# Substitutions in a nanobody against an ArsR family transcription regulator

The target is an ArsR family transcription regulator from Lactobacillaceae: MVSSEEALQEFRETIPIFEVLADERRQQIMIELSQHAQGMTVGELTERMHISQPAVSHQLKTLKERHFVAVEHQGTRNYYRVTFDAPLTQVEHLIHTLKADLELKPYLH

The starting binder is a nanobody, numbered sequentially along its chain: EVQLVESGGGLVQAGGSLRLSCVASGIDISKSTMAWYRQPPGNERDWVATIGSDVAYYADSVKGRFTVSRDNAKNTLYLQMNSLEPEDTATYYCWDFKRGIWGQGTLVTVSS

Co-folded model of the target and the binder:
Amino acid sequence: MVSSEEALQEFRETIPIFEVLADERRQQIMIELSQHAQGMTVGELTERMHISQPAVSHQLKTLKERHFVAVEHQGTRNYYRVTFDAPLTQVEHLIHTLKADLELKPYLH
Amino acid sequence: EVQLVESGGGLVQAGGSLRLSCVASGIDISKSTMAWYRQPPGNERDWVATIGSDVAYYADSVKGRFTVSRDNAKNTLYLQMNSLEPEDTATYYCWDFKRGIWGQGTLVTVSS
């Protein structure tokens, strides 16, 4: 059985995942990219956003650093695609940890 | 660079035992939450066991049969598997929680 201290530590380590997703601009970028399996350039994303191209590029850097998107270089162009596996697996594992927490057991079925 | 390498898989008869190893480089496993996952043929990857700082915990299907441990001197994670059943047949993966890093897997086949 997992102690509440260990469960809380894992929860705290997942906070950056939720902080990345809490921003409306990053949410919109993820939505646009999810609709384009081939990927999108910064310019293409900017056409669908209400912020400047430098601002879009900045948000993409944050998403890439946290493994929400990947970039593929094709000639002189950079295409961004959704990659969600790593953050998704971490959140999934947190759920396993919470379900193993002895103090939470009475609230679970 | 962080790398996880599993070994110890193979063919074993039902009721038998195997010990899997996961050698880590680039991280200190004594301070890491590490897990074992498995992927049965044709199925999704399933959580098996986790070891945190002080506590190990297990999926219900393996409780009492599998034990996760680590040897800090060798920077190696272990999975001791006893009383193996054909349903335990899978590729077993070592996983680092904080960085989201997988090993390449080691195949375990349990014959009846």
């Amino acid at each position: 059985m997992v102690s509440s201290e260990e469960a809380l530590q894992e929860f705290r380590e997942t906070i950056p995942i939720f902080e990345v997703l809490a921003d409306e601009r990053r949410q919109q970028i993820m939505i646009e990219l999810s609709q384009h399996a081939q990927g999108m350039t910064v310019g293409e994303l900017t056409e669908r956003m209400h912020i400047s191209q430098p601002a879009v590029s900045h948000q993409l850097k944050t998403l890439k650093e946290r493994h929400f998107v990947a970039v593929e270089h094709q000639g002189t162009r950079n295409y961004y695609r959704v990659t969600f596996d790593a953050p998704l697996t971490q959140v999934e594992h947190l759920i396993h940890t919470l379900k193993a927490d002895l103090e939470l057991k009475p609230y679970l079925h | 660079e962080v790398q996880l390498v599993e070994s110890g898989g193979g063919l074993v008869q039902a009721g038998g035992s195997l010990r899997l190893s996961c050698v880590a480089s680039g991280i200190d496993i004594s301070k890491s939450t590490m897990a074992w996952y498995r992927q049965p043929p044709g199925n999704e990857r399933d959580w098996v066991a986790t070891i945190g700082s002080d506590v190990a915990y297990y999926a219900d299907s393996v409780k009492g049969r599998f034990t996760v441990s680590r040897d800090n001197a060798k920077n190696t994670l272990y999975l001791q598997m006893n009383s193996l059943e054909p349903e335990d047949t899978a590729t077993y993966y070592c996983w680092d929680f904080k960085r989201g890093i997988w090993g390449q897997g080691t195949l375990v086949t349990v014959s009846s």

All structures and outcomes here are computed predictions, not measurements.

Trial 1. Compared with the starting design, our first baseline, K98->R in CDR3 is predicted to bind about equally well. Both lysine and arginine hydrogen-bond to target Q90 through the backbone, which probably explains why the side chain can be exchanged. Elsewhere, binder V55 stops packing against target E6, at no evident cost. The baseline keeps K98.

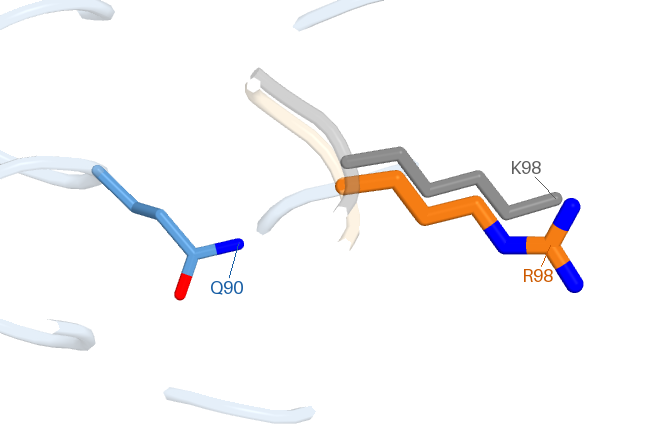
K98->R is shown beside target Q90, with the old side chain in gray, the new one in orange and target residues in blue. In every panel, a dashed line is a polar contact in that particular model; the text counts only contacts that most of the models share.

Trial 2. With Y57->M in CDR2, predicted binding drops. The tyrosine lies against target V2, T97 and A100 and hydrogen-bonds to T97, whereas the methionine variant cannot be placed confidently on the target. Methionine is hydrophobic, but its flexible chain may be a poor replacement for a flat, rigid ring. Y57 stays.

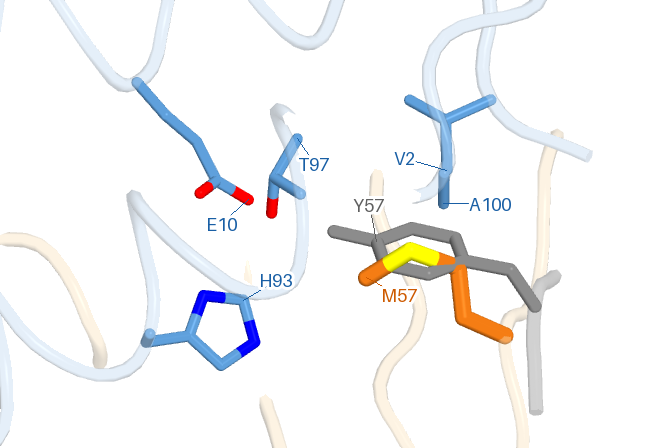
Y57->M is shown with target V2, E10, H93, T97 and A100.

Trial 3. Modeling suggests that the binder loses affinity upon F97->Y in CDR3. The phenylalanine rests against target E10, Q90 and H93, and its backbone hydrogen-bonds to Q90. Tyrosine adds only a hydroxyl, yet no reliable complex emerges. Perhaps the longer side chain does not fit here, though there are no dependable new contacts to check this against. The substitution is dropped.

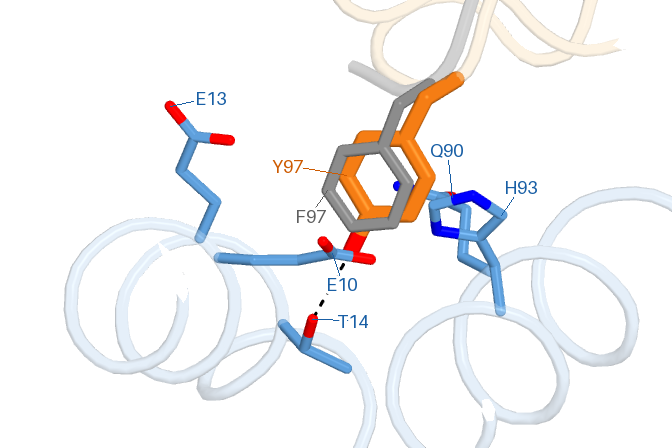
F97->Y is shown with target E10, E13, T14, Q90 and H93.

Trial 4. In this binder, D54->A in CDR2 reduces predicted binding. The aspartate only grazes target E6, and the alanine variant has no well-defined binding position. The contacts do not explain the loss. Aspartate often stabilizes turns, so one possibility is that it helps shape the binder's own loop. D54 is retained.

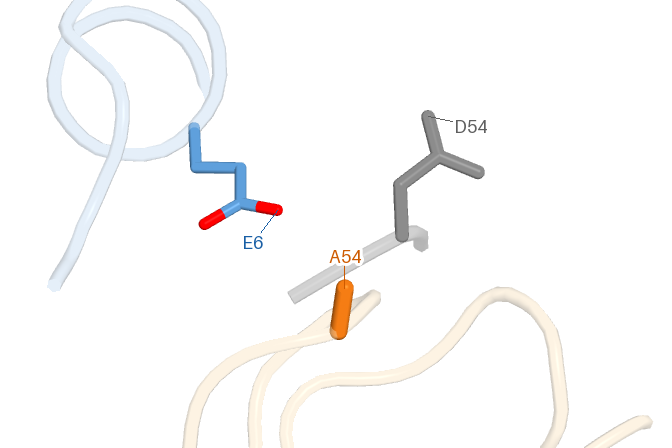
D54->A is shown with target E6.

Trial 5. For S53->T in CDR2, the predicted change in binding is negligible. Serine and threonine both just brush target E6. Threonine keeps the hydroxyl and adds a methyl group, a small addition that apparently finds room but nothing useful to touch. The baseline keeps serine.

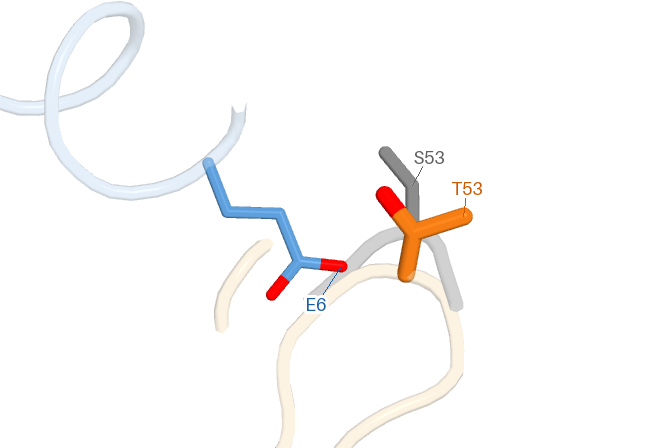
S53->T is shown with target E6.

Trial 6. Against the baseline, Y57->S in CDR2 is predicted to be worse. Where tyrosine covers target V2, T97 and A100 and hydrogen-bonds to T97, serine leaves the placement of the binder uncertain. It still has a hydroxyl, but on a much shorter side chain. Together with the methionine result, this suggests that the patch needs the ring's reach and surface. Y57 again stays.

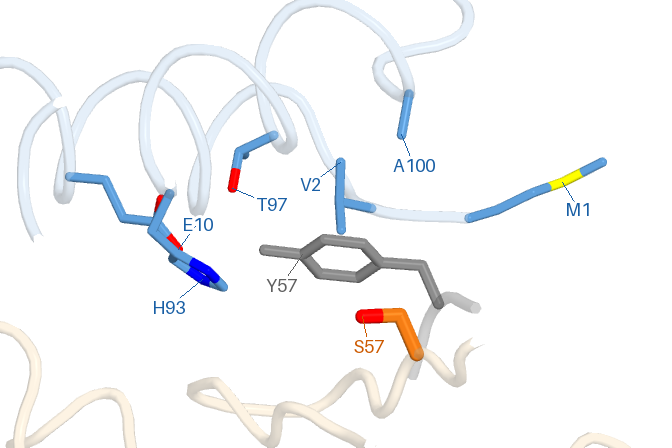
Y57->S is shown with target M1, V2, E10, H93, T97 and A100.

Trial 7. Given T50->Y in CDR2, modeled binding falls. The threonine both packs against target H93 and hydrogen-bonds to it, while the tyrosine variant yields no trustworthy arrangement. A large ring probably crowds this close contact and carries its hydroxyl too far out to replace the bond. T50 is kept.

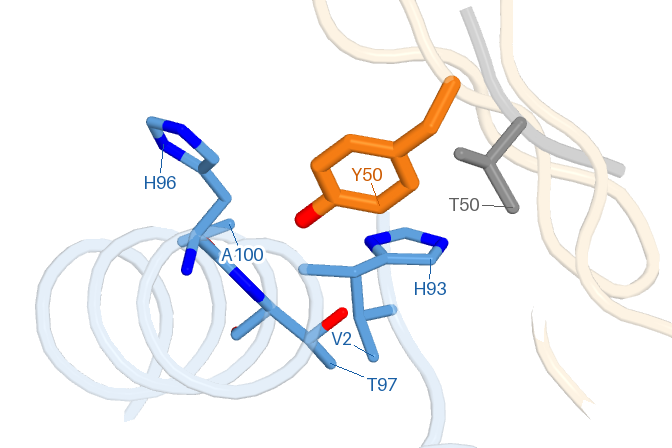
T50->Y is shown with target V2, H93, H96, T97 and A100.

Trial 8. Modeling indicates that F97->S in CDR3 costs the binder affinity. Phenylalanine contacts target E10, Q90 and H93, but with serine the complex is too uncertain to read. Serine could in principle keep the backbone bond to Q90, so the likelier problem is a side chain too short to engage its neighbors. This substitution is discarded too.

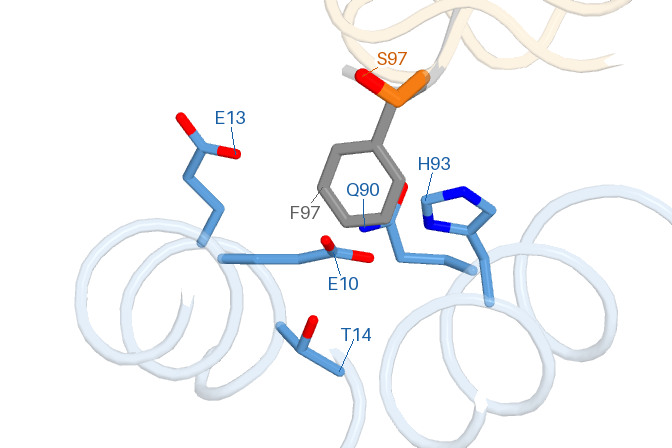
F97->S is shown with target E10, E13, T14, Q90 and H93.

Trial 9. G100->A in CDR3 boosts predicted binding. Glycine hardly reaches target Q90, whereas alanine packs against both A86 and Q90 of the target. The added methyl group plausibly fills a small gap, and it may also stiffen the loop. Binder S53 gains a hydrogen bond to target E6 as well, so the benefit may not be entirely local. This design becomes the baseline.

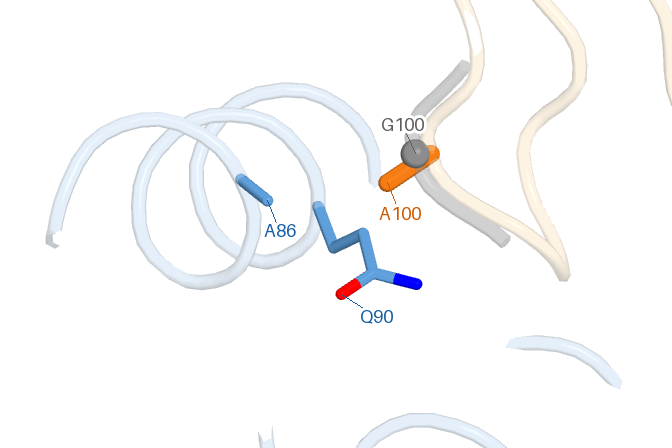
G100->A is shown with target A86 and Q90.

Trial 10. The predicted effect of S53->Y in CDR2 is a large decrease in binding. In the new baseline, S53 hydrogen-bonds to target E6 through both its backbone and its side chain. With tyrosine, no convincing complex forms in the model. Since threonine was tolerated on the earlier baseline, the position seems to accept a small hydroxyl-bearing residue but not a bulky ring. S53 remains.

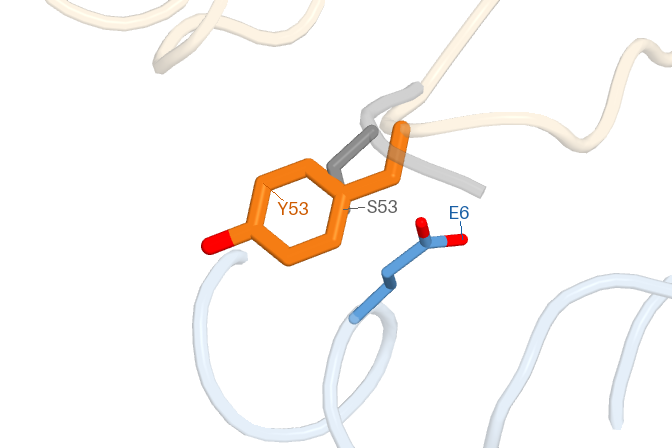
S53->Y is shown with target E6.

Trial 11. Relative to the baseline, A35->Y in CDR1 is predicted to be far worse. The alanine makes only glancing contact with target H93, and the tyrosine variant cannot be positioned with confidence. Light contact need not mean spare room: binder T50, W95 and F97 already surround H93, and another ring probably crowds them. A35 is kept.

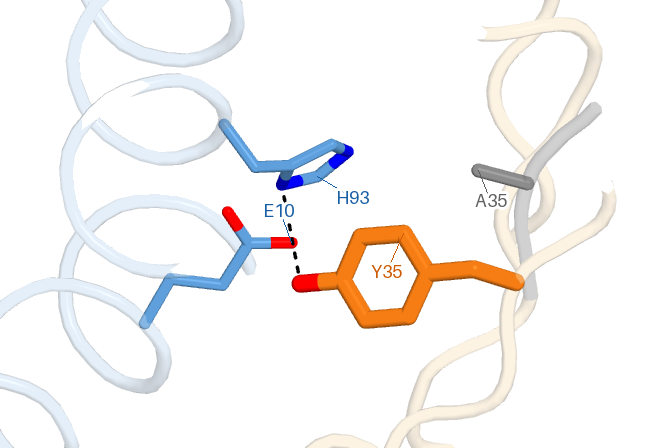
A35->Y is shown with target E10 and H93.

Trial 12. With Y57->F in CDR2, predicted binding stays about level. Phenylalanine preserves the packing on target V2, T97 and A100 but gives up the hydrogen bond to T97. Set beside the losses with methionine and serine, this suggests that the aromatic ring does the work and the hydroxyl is dispensable. With no gain, the baseline keeps tyrosine.

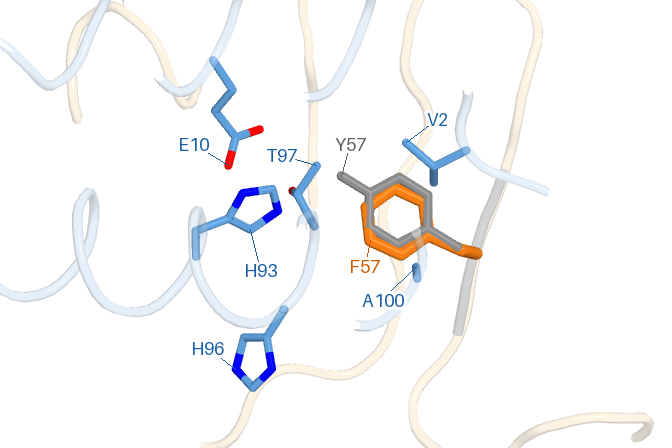
Y57->F is shown with target V2, E10, H93, H96, T97 and A100.

Trial 13. Modeling suggests that the binder loses much of its affinity upon W95->T in CDR3. Tryptophan spreads across target T89, Q90 and H93, while the threonine variant has no dependable binding geometry. A small branched side chain cannot cover the same stretch of helix, so the substitution likely leaves a hole in the middle of the interface. W95 stays.

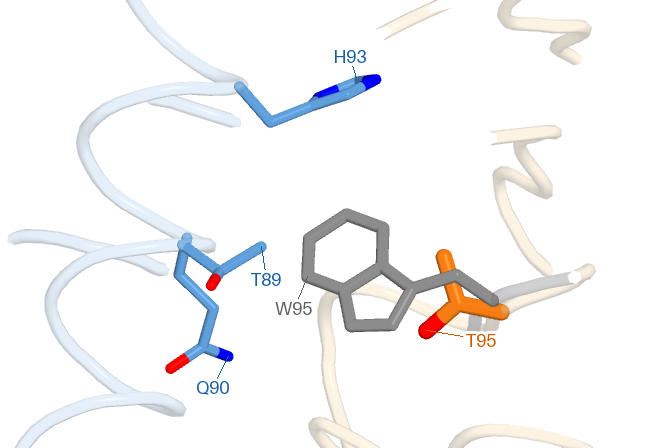
W95->T is shown with target T89, Q90 and H93, with the variant laid onto the earlier design's pose.

Trial 14. In this binder, T50->V in CDR2 sharply reduces predicted binding. Threonine packs on target H93 and hydrogen-bonds to it, and valine leaves the complex poorly determined. The two residues have nearly the same shape, but valine has a methyl group in place of the hydroxyl, which points to the hydrogen bond as important. Since tyrosine also fared poorly, the site appears to need a hydroxyl on a short side chain. T50 is retained.

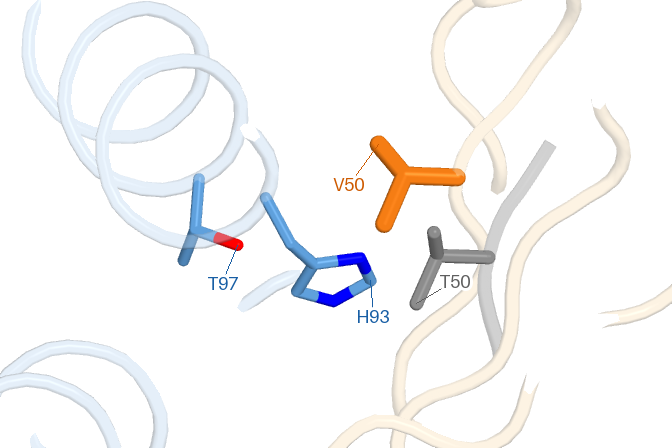
T50->V is shown with target H93 and T97.

Trial 15. For F97->N in CDR3, the predicted change in binding is an increase. In the current baseline, phenylalanine packs against target E10, E13, T14, Q90 and H93. Asparagine keeps the H93 packing and the backbone bond to Q90, and it hydrogen-bonds to E10. Its amide plausibly suits this acidic surface, at a length that neither serine nor tyrosine offers, although those were tried before G100->A.

Nearby contacts also shift. Binder W95 trades target H93 for A86, binder K98 meets target E13, and binder A100 leaves target A86. Binder S53 loses its side-chain bond to target E6. The gain therefore cannot be assigned to the new hydrogen bond alone. This design becomes the baseline.

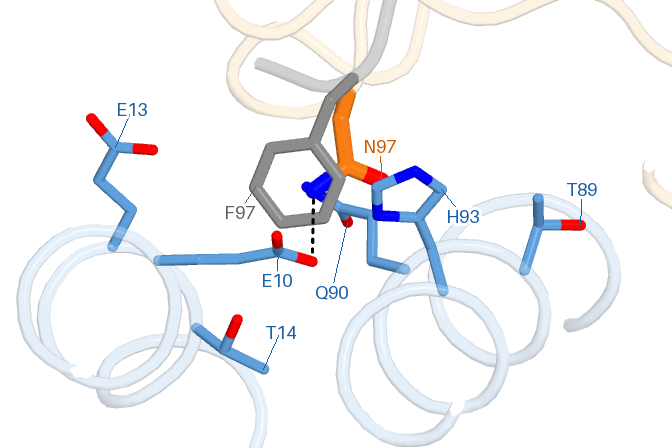
F97->N is shown with target E10, E13, T14, T89, Q90 and H93.

Trial 16. Compared with that baseline, T33->R in CDR1 is predicted to bind better. Threonine only skims target E10 and H93. Arginine packs against both and forms salt bridges with target E10 and E13. Its length and positive charge probably let it reach and pair with glutamates that threonine leaves largely unused. The substitution is carried forward.

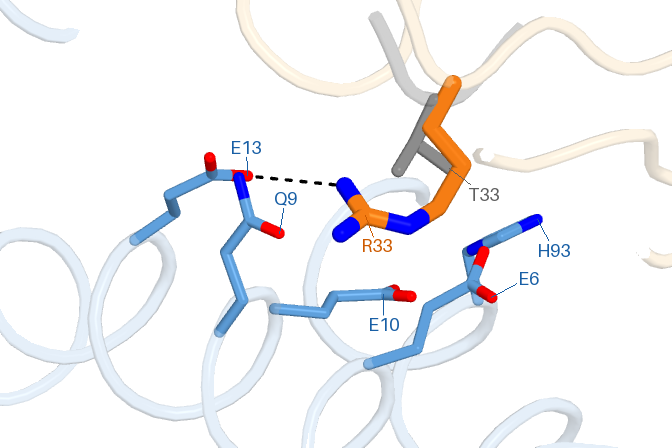
T33->R is shown with target E6, Q9, E10, E13 and H93.

The best design combines G100->A, F97->N and T33->R. It is predicted to bind far better than the starting design, though its modeled interface is only moderately confident.

Its sequence is: EVQLVESGGGLVQAGGSLRLSCVASGIDISKSRMAWYRQPPGNERDWVATIGSDVAYYADSVKGRFTVSRDNAKNTLYLQMNSLEPEDTATYYCWDNKRAIWGQGTLVTVSS

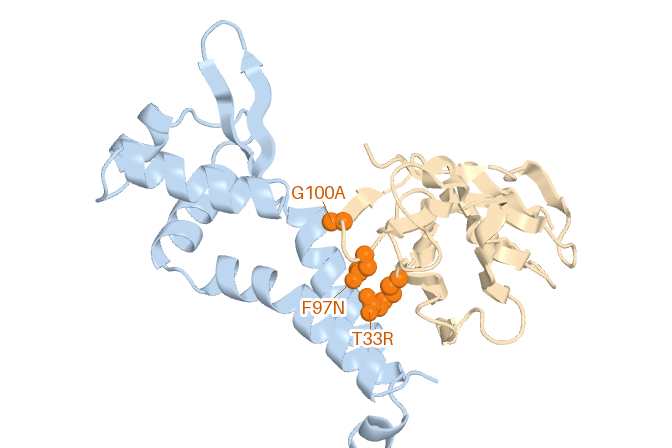
The whole final complex is shown with the target in pale blue, the binder in pale orange and the side chains that differ from the start as orange spheres.

For this target, the predictions favor close packing along the helix bearing T89, Q90, H93, H96 and T97, combined with polar partners for the acidic helix bearing E6, E10 and E13. Around target H93, they favor a short hydrogen-bonding side chain at binder position 50 and a small residue at 35. Binder W95 supplies broad coverage of target A86, T89 and Q90, helped by alanine at 100, while the backbone at 97 and 98 bonds to Q90. Binder position 57 needs an aromatic ring, tyrosine or phenylalanine, over target V2, T97 and A100. The binder's framework residues Y37, W47 and W102 also contact the target, but their preferences are untested.

On the acidic side, the predictions favor arginine at binder position 33 for target E10 and E13, asparagine at 97 for E10, and a small hydroxyl-bearing residue at 53 beside E6. They argue against tyrosine at binder positions 35, 50, 53 and 97, and against removing the ring at 57 or 95 or the hydroxyl at 50. Serine at 97 and alanine at 54 are also best avoided, the latter even though D54 has so little contact with the target.